Substitutions in a nanobody directed at a Dyella response regulator

The site on this DNA-binding response regulator from Dyella poses a mixed chemical problem. Its helices and loops set methionine and leucine side chains among glutamines, charged groups and exposed backbone, so a binder must cover nonpolar surface without stranding the polar atoms beside it. All structures and outcomes here are computed predictions, untested by experiment.

Target sequence: MASRGGKQGKVRRLRVLLADEHRCVAEGLAGLLAKRTDSVRIVHDGEALLLAALNGEADLVITDIALAPFSALHALRRLRKQGCEVPVIVLSTHGEPLIVREAMQAGANGYILKQSTSDELYSAIEAVAAGNQYVSPELMASLLQAPEAAHRLTRRQHDVIRCMARGLRTSEIAATLGISVRTVESHRQALLDLLGVHSGVALIREAERLGLIPLTPYDAHANGGEEP

Starting nanobody sequence: QVQLQESGGGLVQAGGSLRLSCAASAAISRNTFYGWYRQAPGKERAAAAAALGGNGTYAADSVKGRFTISRDNAKNTVYLQMNSLKPEDTAVYYCAALQFRGDFRTYWGQGTQVTVSS

Predicted starting complex, target first:
């Protein structure tokens, strides 16, 4: 039983897969969704999210970003690589342009803030289920007005953290990106502030948790020590 | 790549109306937001209105209630209906496509002049 019957077009006829590590939050969200959807299945980790979505068990995914053992963004990238186009809404406390950008690039169809109203959540579900995108208005308005310089800075922040994840020291990052060491240190500090952490080790860990960097340069899951 | 071509600009008296059109060279993707930006002489280009897919529409405070954006996916066309025009609406109007899947990219049209006389 891989799909609902032939009549679609209303939010109430959707099987929703809801992923959140916080059990009380997930249960509350499921309660809101139950009035508007056919069913809500809750999972609490990235492996369960990925498996259920790949098996065709959902018409719509609603997920937080931070899941273990890997973020929802890593799961989403794998879904899209395998041709799975199930609609995905990211529901997150993070509104920073870097994070929203990564989610949309990963293939999310919607991005809304957990601070948003239930009416906004329902609007997002309706839009995304109909094949449209939805981004929280406050986030979209900022993106529409953002200067190109702000986008370039966000890209540089992403470049810096990817280099750090490769183990590059500040001077190596500067050489790689063609910028000064002082500029690298400034971006690094901005990233620490952005992610609310206080060390390079914590920064990399948090970035991995949020799906801002690859799981590994040599993905052990795909090529483990079993195959050459 | 999306190519955009604006039309419908011109001279109009204050209080009048004008309808801008933006034809896209390819089918409007559901992953693409369309917007109208404007640039008055000596000013920076700023968003006037945008069609945000499921978000509905956005309009800057200065044009809210006067400008309405719409899209016709069958014709690959985005429209800006401008009512109750004021001299301060005089600007070059640009259609823009904001593509989120992949890189954040903005594709611009050539622009069309709107002049509102008092």
């Amino acid at each position: 039983m891989a799909s609902r019957g032939g009549k679609q077009g209303k939010v109430r006829r959707l099987r929703v897969l809801l992923a959140d590590e916080h059990r009380c939050v997930a249960e509350g969200l499921a309660g809101l969704l139950a009035k508007r959807t056919d069913s809500v299945r809750i999972v609490h980790d990235g492996e369960a999210l990925l498996l259920a979505a790949l098996n065709g068990e959902a018409d719509l995914v609603i997920t937080d970003i931070a899941l273990a053992p890997f973020s929802a963004l890593h799961a989403l990238r794998r879904l899209r690589k395998q041709g799975c186009e199930v609609p995905v809404i990211v529901l997150s406390t993070h509104g920073e342009p870097l994070i929203v950008r990564e989610a949309m690039q990963a293939g999310a169809n919607g991005y809304i803030l957990k601070q948003s109203t239930s009416d906004e959540l329902y609007s997002a579900i309706e839009a995304v289920a109909a094949g449209n995108q939805y981004v929280s208005p406050e986030l979209m308005a900022s993106l529409l007005q953002a200067p190109e310089a702000a986008h370039r800075l966000t890209r540089r922040q992403h470049d810096v953290i990817r280099c750090m994840a490769r183990g590059l020291r500040t001077s190596e990052i500067a050489a790689t990106l063609g910028i000064s060491v002082r500029t690298v240190e400034s971006h690094r500090q901005a990233l620490l502030d952005l992610l609310g952490v206080h060390s390079g080790v914590a920064l990399i860990r948090e970035a991995e948790r949020l799906g801002l960097i690859p799981l590994t340069p040599y993905d052990a899951h795909a090529n483990g020590g079993e195959e050459p | 790549q999306v190519q955009l071509q604006e039309s419908g600009g011109g001279l109009v008296q204050a209080g009048g109306s004008l309808r801008l059109s933006c034809a896209a060279s390819a089918a409007i993707s559901r992953n693409t937001f369309y917007g109208w930006y404007r640039q008055a002489p000596g000013k920076e280009r700023a968003a006037a209105a945008a069609a945000l897919g499921g978000n509905g529409t956005y309009a800057a405070d200065s044009v809210k209630g006067r400008f309405t954006i719409s899209r016709d996916n069958a014709k690959n066309t985005v429209y800006l209906q401008m009512n109750s025009l004021k001299p301060e609406d005089t600007a070059v109007y640009y259609c823009a496509a904001l593509q989120f899947r992949g890189d954040f990219r903005t594709y611009w049209g050539q622009g069309t002049q709107v002049t509102v006389s008092s």

Numbering is sequential along each chain, not by an antibody scheme. Every substitution is in the binder, and each candidate is made from the best design so far.

It seems from the prediction that G54Q binds about as strongly as the starting design. In CDR2, the glycine backbone hydrogen-bonds to that of target Q133, whereas glutamine rests against target A127. The exchange appears even and is not kept.

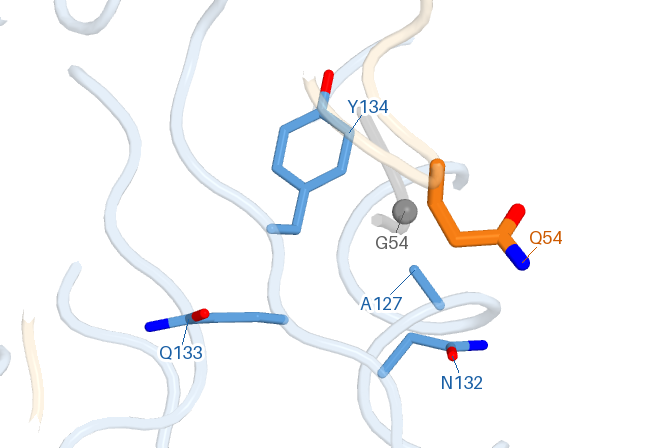
G54Q near target A127, Q133 and Y134, with old side chains gray, new ones orange and target residues blue. The close-ups each come from a single predicted structure, whose polar contacts are dashed; some don't hold up in repeat predictions, and the text doesn't count them.

In the F33T/A50Y/N55L candidate, predicted recognition of the target is poorer. Originally, F33 in CDR1 covers target Q133 and M140, while in CDR2 A50 meets target L144 and N55 lies against target Y134 and V135, hydrogen-bonding to the V135 backbone. Threonine offers less nonpolar surface, tyrosine needs more room, and leucine lacks the amide. The candidate cannot be placed reliably, so the cause remains open.

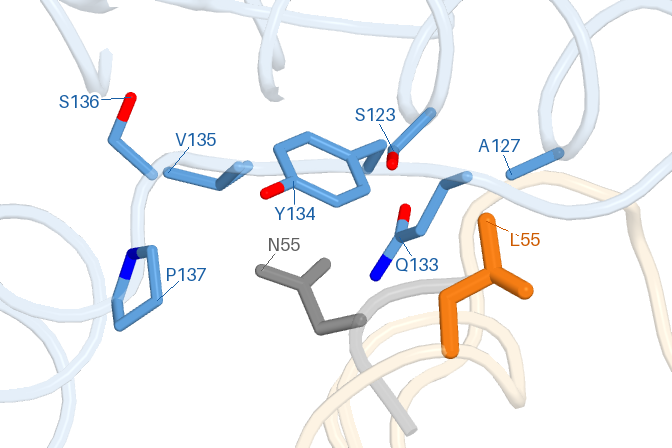
N55L with target Q133, Y134, V135 and P137.

The substitution F104D tightens the binder's predicted hold. This CDR3 phenylalanine lies against target R101. Aspartate forms a salt bridge with that arginine, touches target Q105 and hydrogen-bonds to target H151, while binder W108 gains contact with target E148. A carboxylate probably suits these basic and polar neighbours better than a ring does. F104D is carried forward.

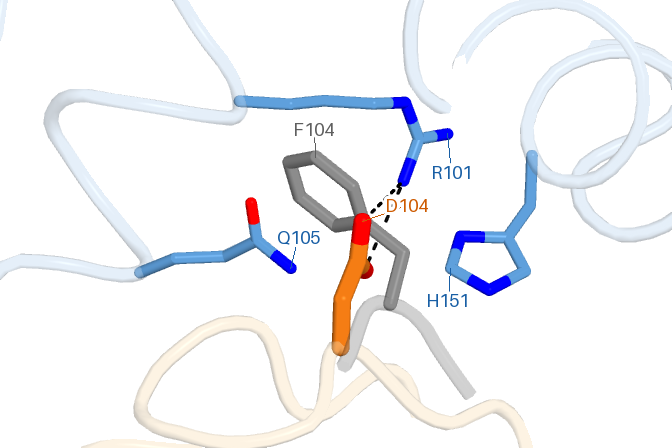
F104D with target R101, Q105 and H151.

Predicted binding after F100L is tentatively reduced. Either side chain at this CDR3 position contacts target R101 and M104, but the adjacent binder R101 loses its salt bridge with target E85, and binder F33 trades target Q133 for L143. The cost may come from this resettling of the loops. The substitution is not kept.

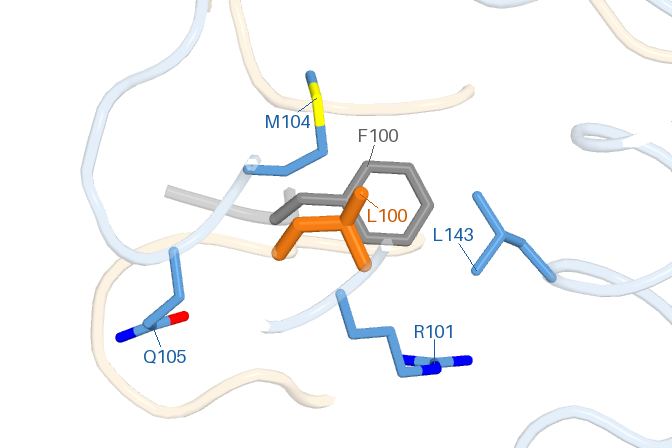
F100L with target R101, M104, Q105 and L143.

The F33D/R101D/G102S candidate seems, in the model, to bind far less strongly than the best design so far. Before the change, binder F33 covers target Q133, V135 and M140; in CDR3, binder R101 pairs with target E85, despite nearby R80, and G102 makes a backbone hydrogen bond to target Q105. No dependable pose emerges. Carboxylates facing methionine and glutamate are plausible liabilities, but neither is tested alone.

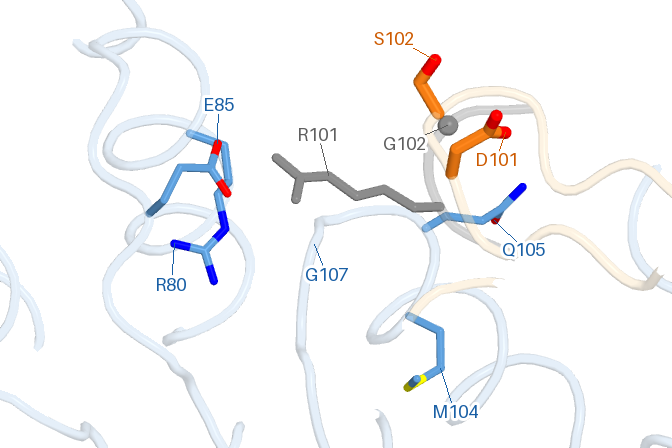
R101D and G102S laid onto the earlier design's pose, with target R80, E85, Q105 and G107.

With A50G, computed recognition is about equal to that of the best design so far. The alanine methyl meets target L144, whereas glycine only grazes L144 and M140. That methyl apparently contributes little, though alanine stays.

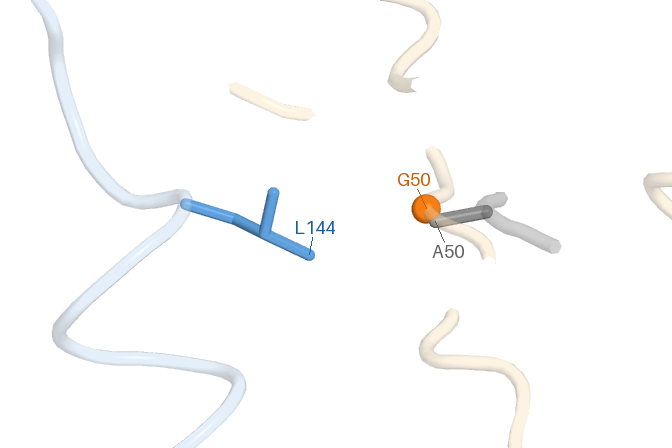
A50G with target L144.

The combination R30K/F33L/F100L gives a tighter predicted hold. In CDR1, R30 touches target G131, and lysine hydrogen-bonds to its backbone. Position 33 moves from target Q133, V135 and M140 to the wholly nonpolar M140, L143 and L144, a natural setting for leucine. Binder L100 retains contact with target M104 and makes a backbone hydrogen bond to target R101. The pose shifts, with framework Y37 moving its hydrogen bond from the backbone of target L144 to that of A141. Since F100L alone fares worse, the gain presumably needs one or both CDR1 substitutions. All three are carried forward.

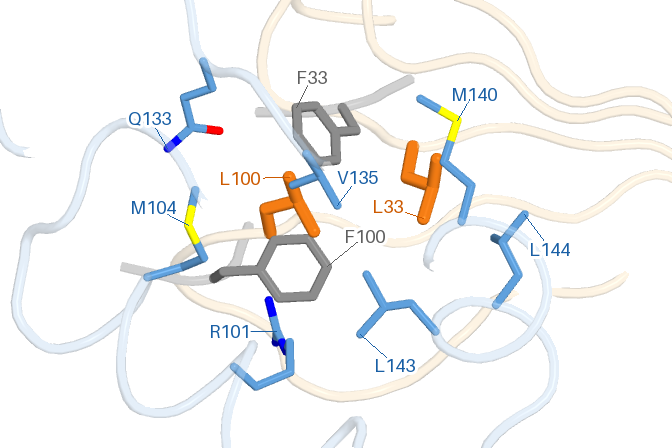
F100L and F33L with target R101, M104, M140, L143 and L144.

After Y58K, modelled binding is tentatively reduced. The CDR2 tyrosine spans target P137, M140 and A141, but lysine reaches only P137. Farther away, binder D104 gains a salt bridge with target R155, while CDR3 loses backbone hydrogen bonds to target R101. A slender, charged chain is probably a poor cover for this nonpolar patch, and tyrosine stays.

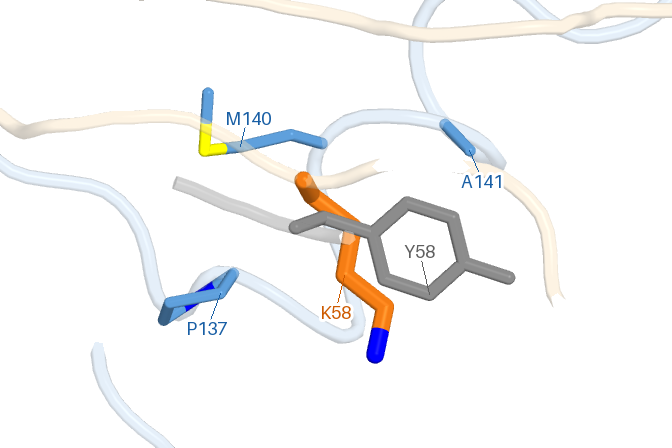
Y58K with target P137, M140 and A141.

G102T seems, by prediction, to bind more strongly than the best design so far. Glycine makes a backbone hydrogen bond to target Q105, whereas threonine merely brushes target R101 and R152. Elsewhere, binder N31 gains a hydrogen bond to the target Q133 backbone, and binder L98 moves from target L143 to R101. The local contacts do not explain the gain, although a branched residue might restrain CDR3. G102T is carried forward.

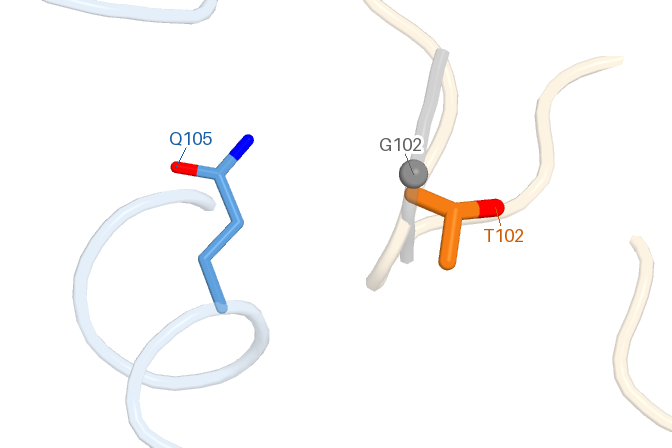
G102T with target Q105.

In the Y58W candidate, predicted recognition is essentially unchanged. Tryptophan keeps the contacts with target P137 and A141 but gives up M140. Together with the lysine result, this suggests that a broad aromatic face matters more than the particular ring. Tyrosine is retained.

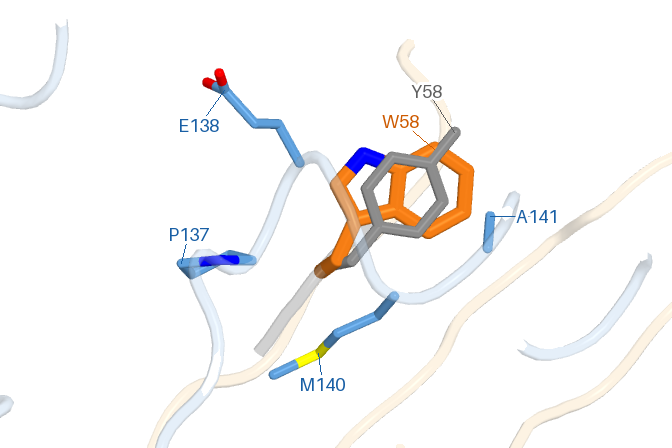
Y58W with target P137, M140 and A141.

Introducing N31F/G53S/G56S loosens the modelled hold greatly. In CDR1, N31 lies against target Q133 and hydrogen-bonds to its backbone, while phenylalanine finds no lasting partner. In CDR2, position 53, previously without steady contact, now bonds to that backbone through serine, and position 56 remains peripheral. The pose shifts, and binder Y37 returns from target A141 to the L144 backbone. The new hydrogen bonds apparently do not compensate, but the loss cannot be assigned to one substitution.

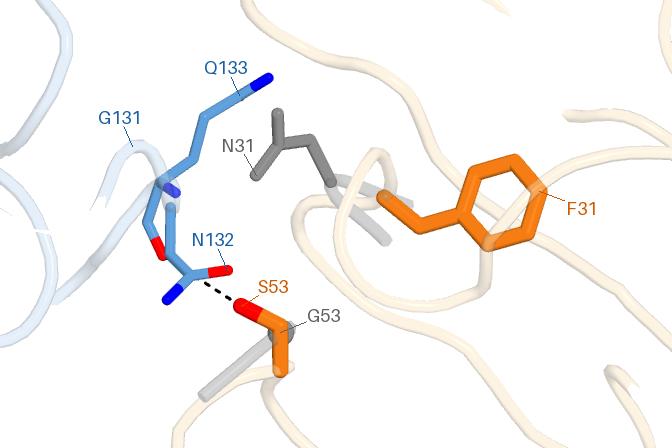
N31F and G53S with target G131, N132 and Q133.

Computed binding after N31F/Y34V/G56S is tentatively reduced. Binder F31 only skims target Q133, valine loses the faint contact of CDR1 Y34 with target L144, and S56 hydrogen-bonds to target Y134. Again the pose shifts and binder Y37 leaves target A141. Both candidates carrying N31F fare worse, hinting that this polar edge suits an amide better than a ring, though that substitution is never isolated.

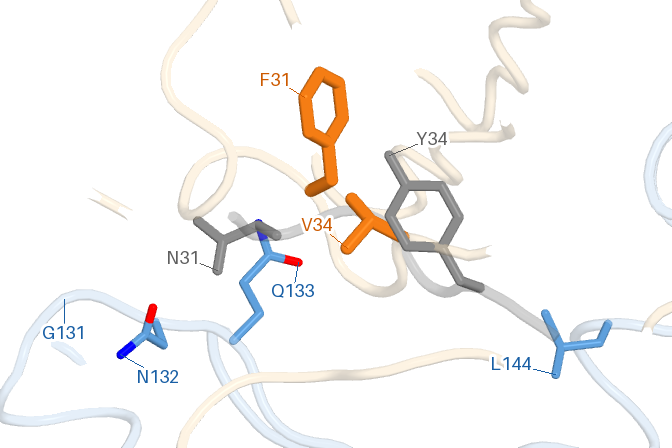
N31F and Y34V with target N132, Q133 and L144.

It seems that G54P/G56S/R105P is, as modelled, a weaker binder than the best design so far. Binder P54 makes firmer contact with target N132 than glycine does, and S56 meets target Y134 and bonds to the V135 backbone. In CDR3, R105 lies against target E148, whereas proline just brushes target H151. The pose shifts, separating binder N31 from target Q133 and binder Y37 from target A141. Either proline could distort its loop by restricting the backbone.

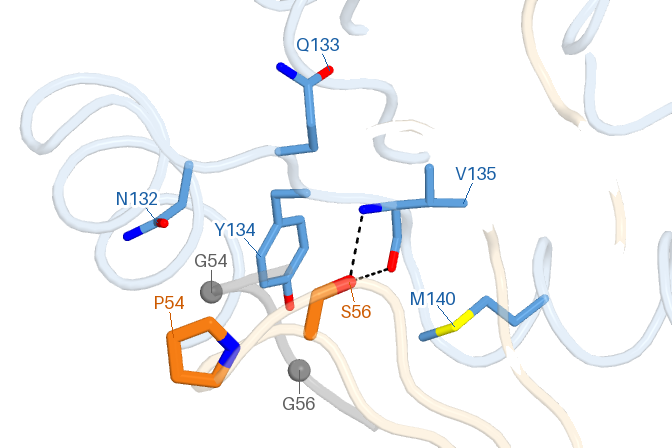
G56S and G54P with target N132, Y134, V135 and M140, the old binder laid onto the new pose.

With G56S alone, predicted recognition matches that of the best design so far. Glycine lightly touches target Y134, P137 and M140. Serine settles against Y134, but binder N55 loses that contact and binder N31 loses its bond to the target Q133 backbone. The preceding losses therefore probably involve the accompanying substitutions, and the N31 bond alone appears dispensable. Glycine stays.

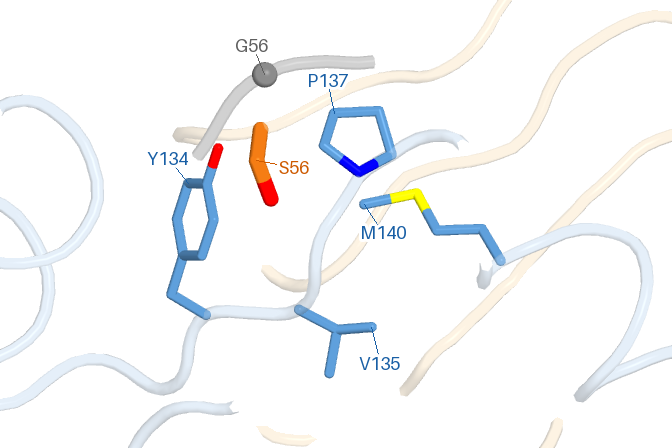
G56S with target Y134, V135, P137 and M140.

The change L52I/T57I/R101Y leaves the predicted hold looser. In CDR2, isoleucine preserves the contacts of L52 with target Q133, Y134 and V135, and position 57 stays marginal near target P137. Binder R101 now hydrogen-bonds to backbone at target M104, G107 and A108. Tyrosine keeps the A108 bond and adds others to target Q105 and Q133. Arginine may better satisfy the clustered carbonyls, but the isoleucines could also contribute to the loss.

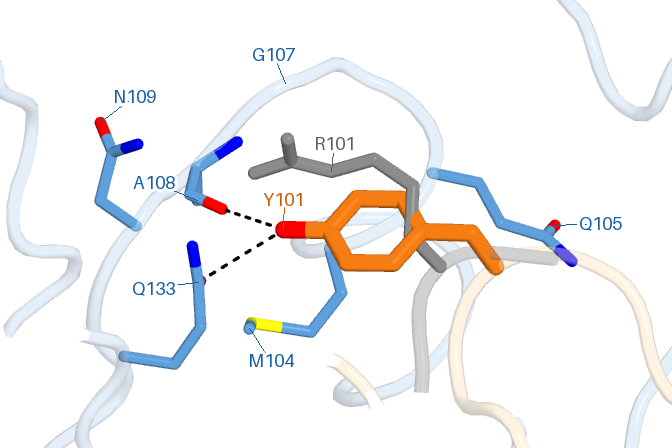
R101Y with target M104, Q105, G107, A108 and Q133.

The best design overall carries R30K/F33L/F100L/G102T/F104D. It is predicted to bind far better than the starting nanobody, with a confidently modelled interface.

Final sequence: QVQLQESGGGLVQAGGSLRLSCAASAAISKNTLYGWYRQAPGKERAAAAAALGGNGTYAADSVKGRFTISRDNAKNTVYLQMNSLKPEDTAVYYCAALQLRTDDRTYWGQGTQVTVSS

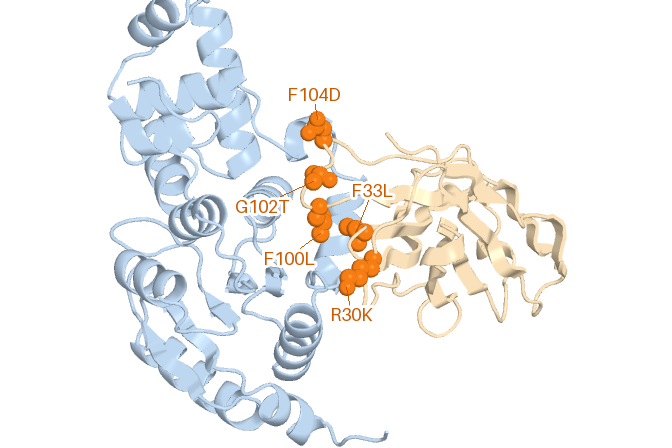
The final complex, with the target pale blue, the binder pale orange and side chains that differ from the start as orange spheres.

For this target, the predictions favor nonpolar cover of P137, M140, A141, L143 and L144, supplied by binder L33 and an aromatic residue at 58, with binder Y37 bonding to the adjoining backbone. Along target Q133 to V135, they favor keeping binder N31, L52 and N55. In CDR3, they favor arginine at 101 against the target backbone, threonine at 102, and aspartate at 104, which pairs first with target R101 and finally with target R152. Leucine at 100, against target M104, is favored only alongside the CDR1 substitutions. The changes tried singly at binder positions 50, 54 and 56 make little difference. The predictions discourage lysine at 58 and, on weaker evidence from combined substitutions, polar or acidic residues at 33, phenylalanine at 31, replacement of binder R101, and proline at 54 or 105.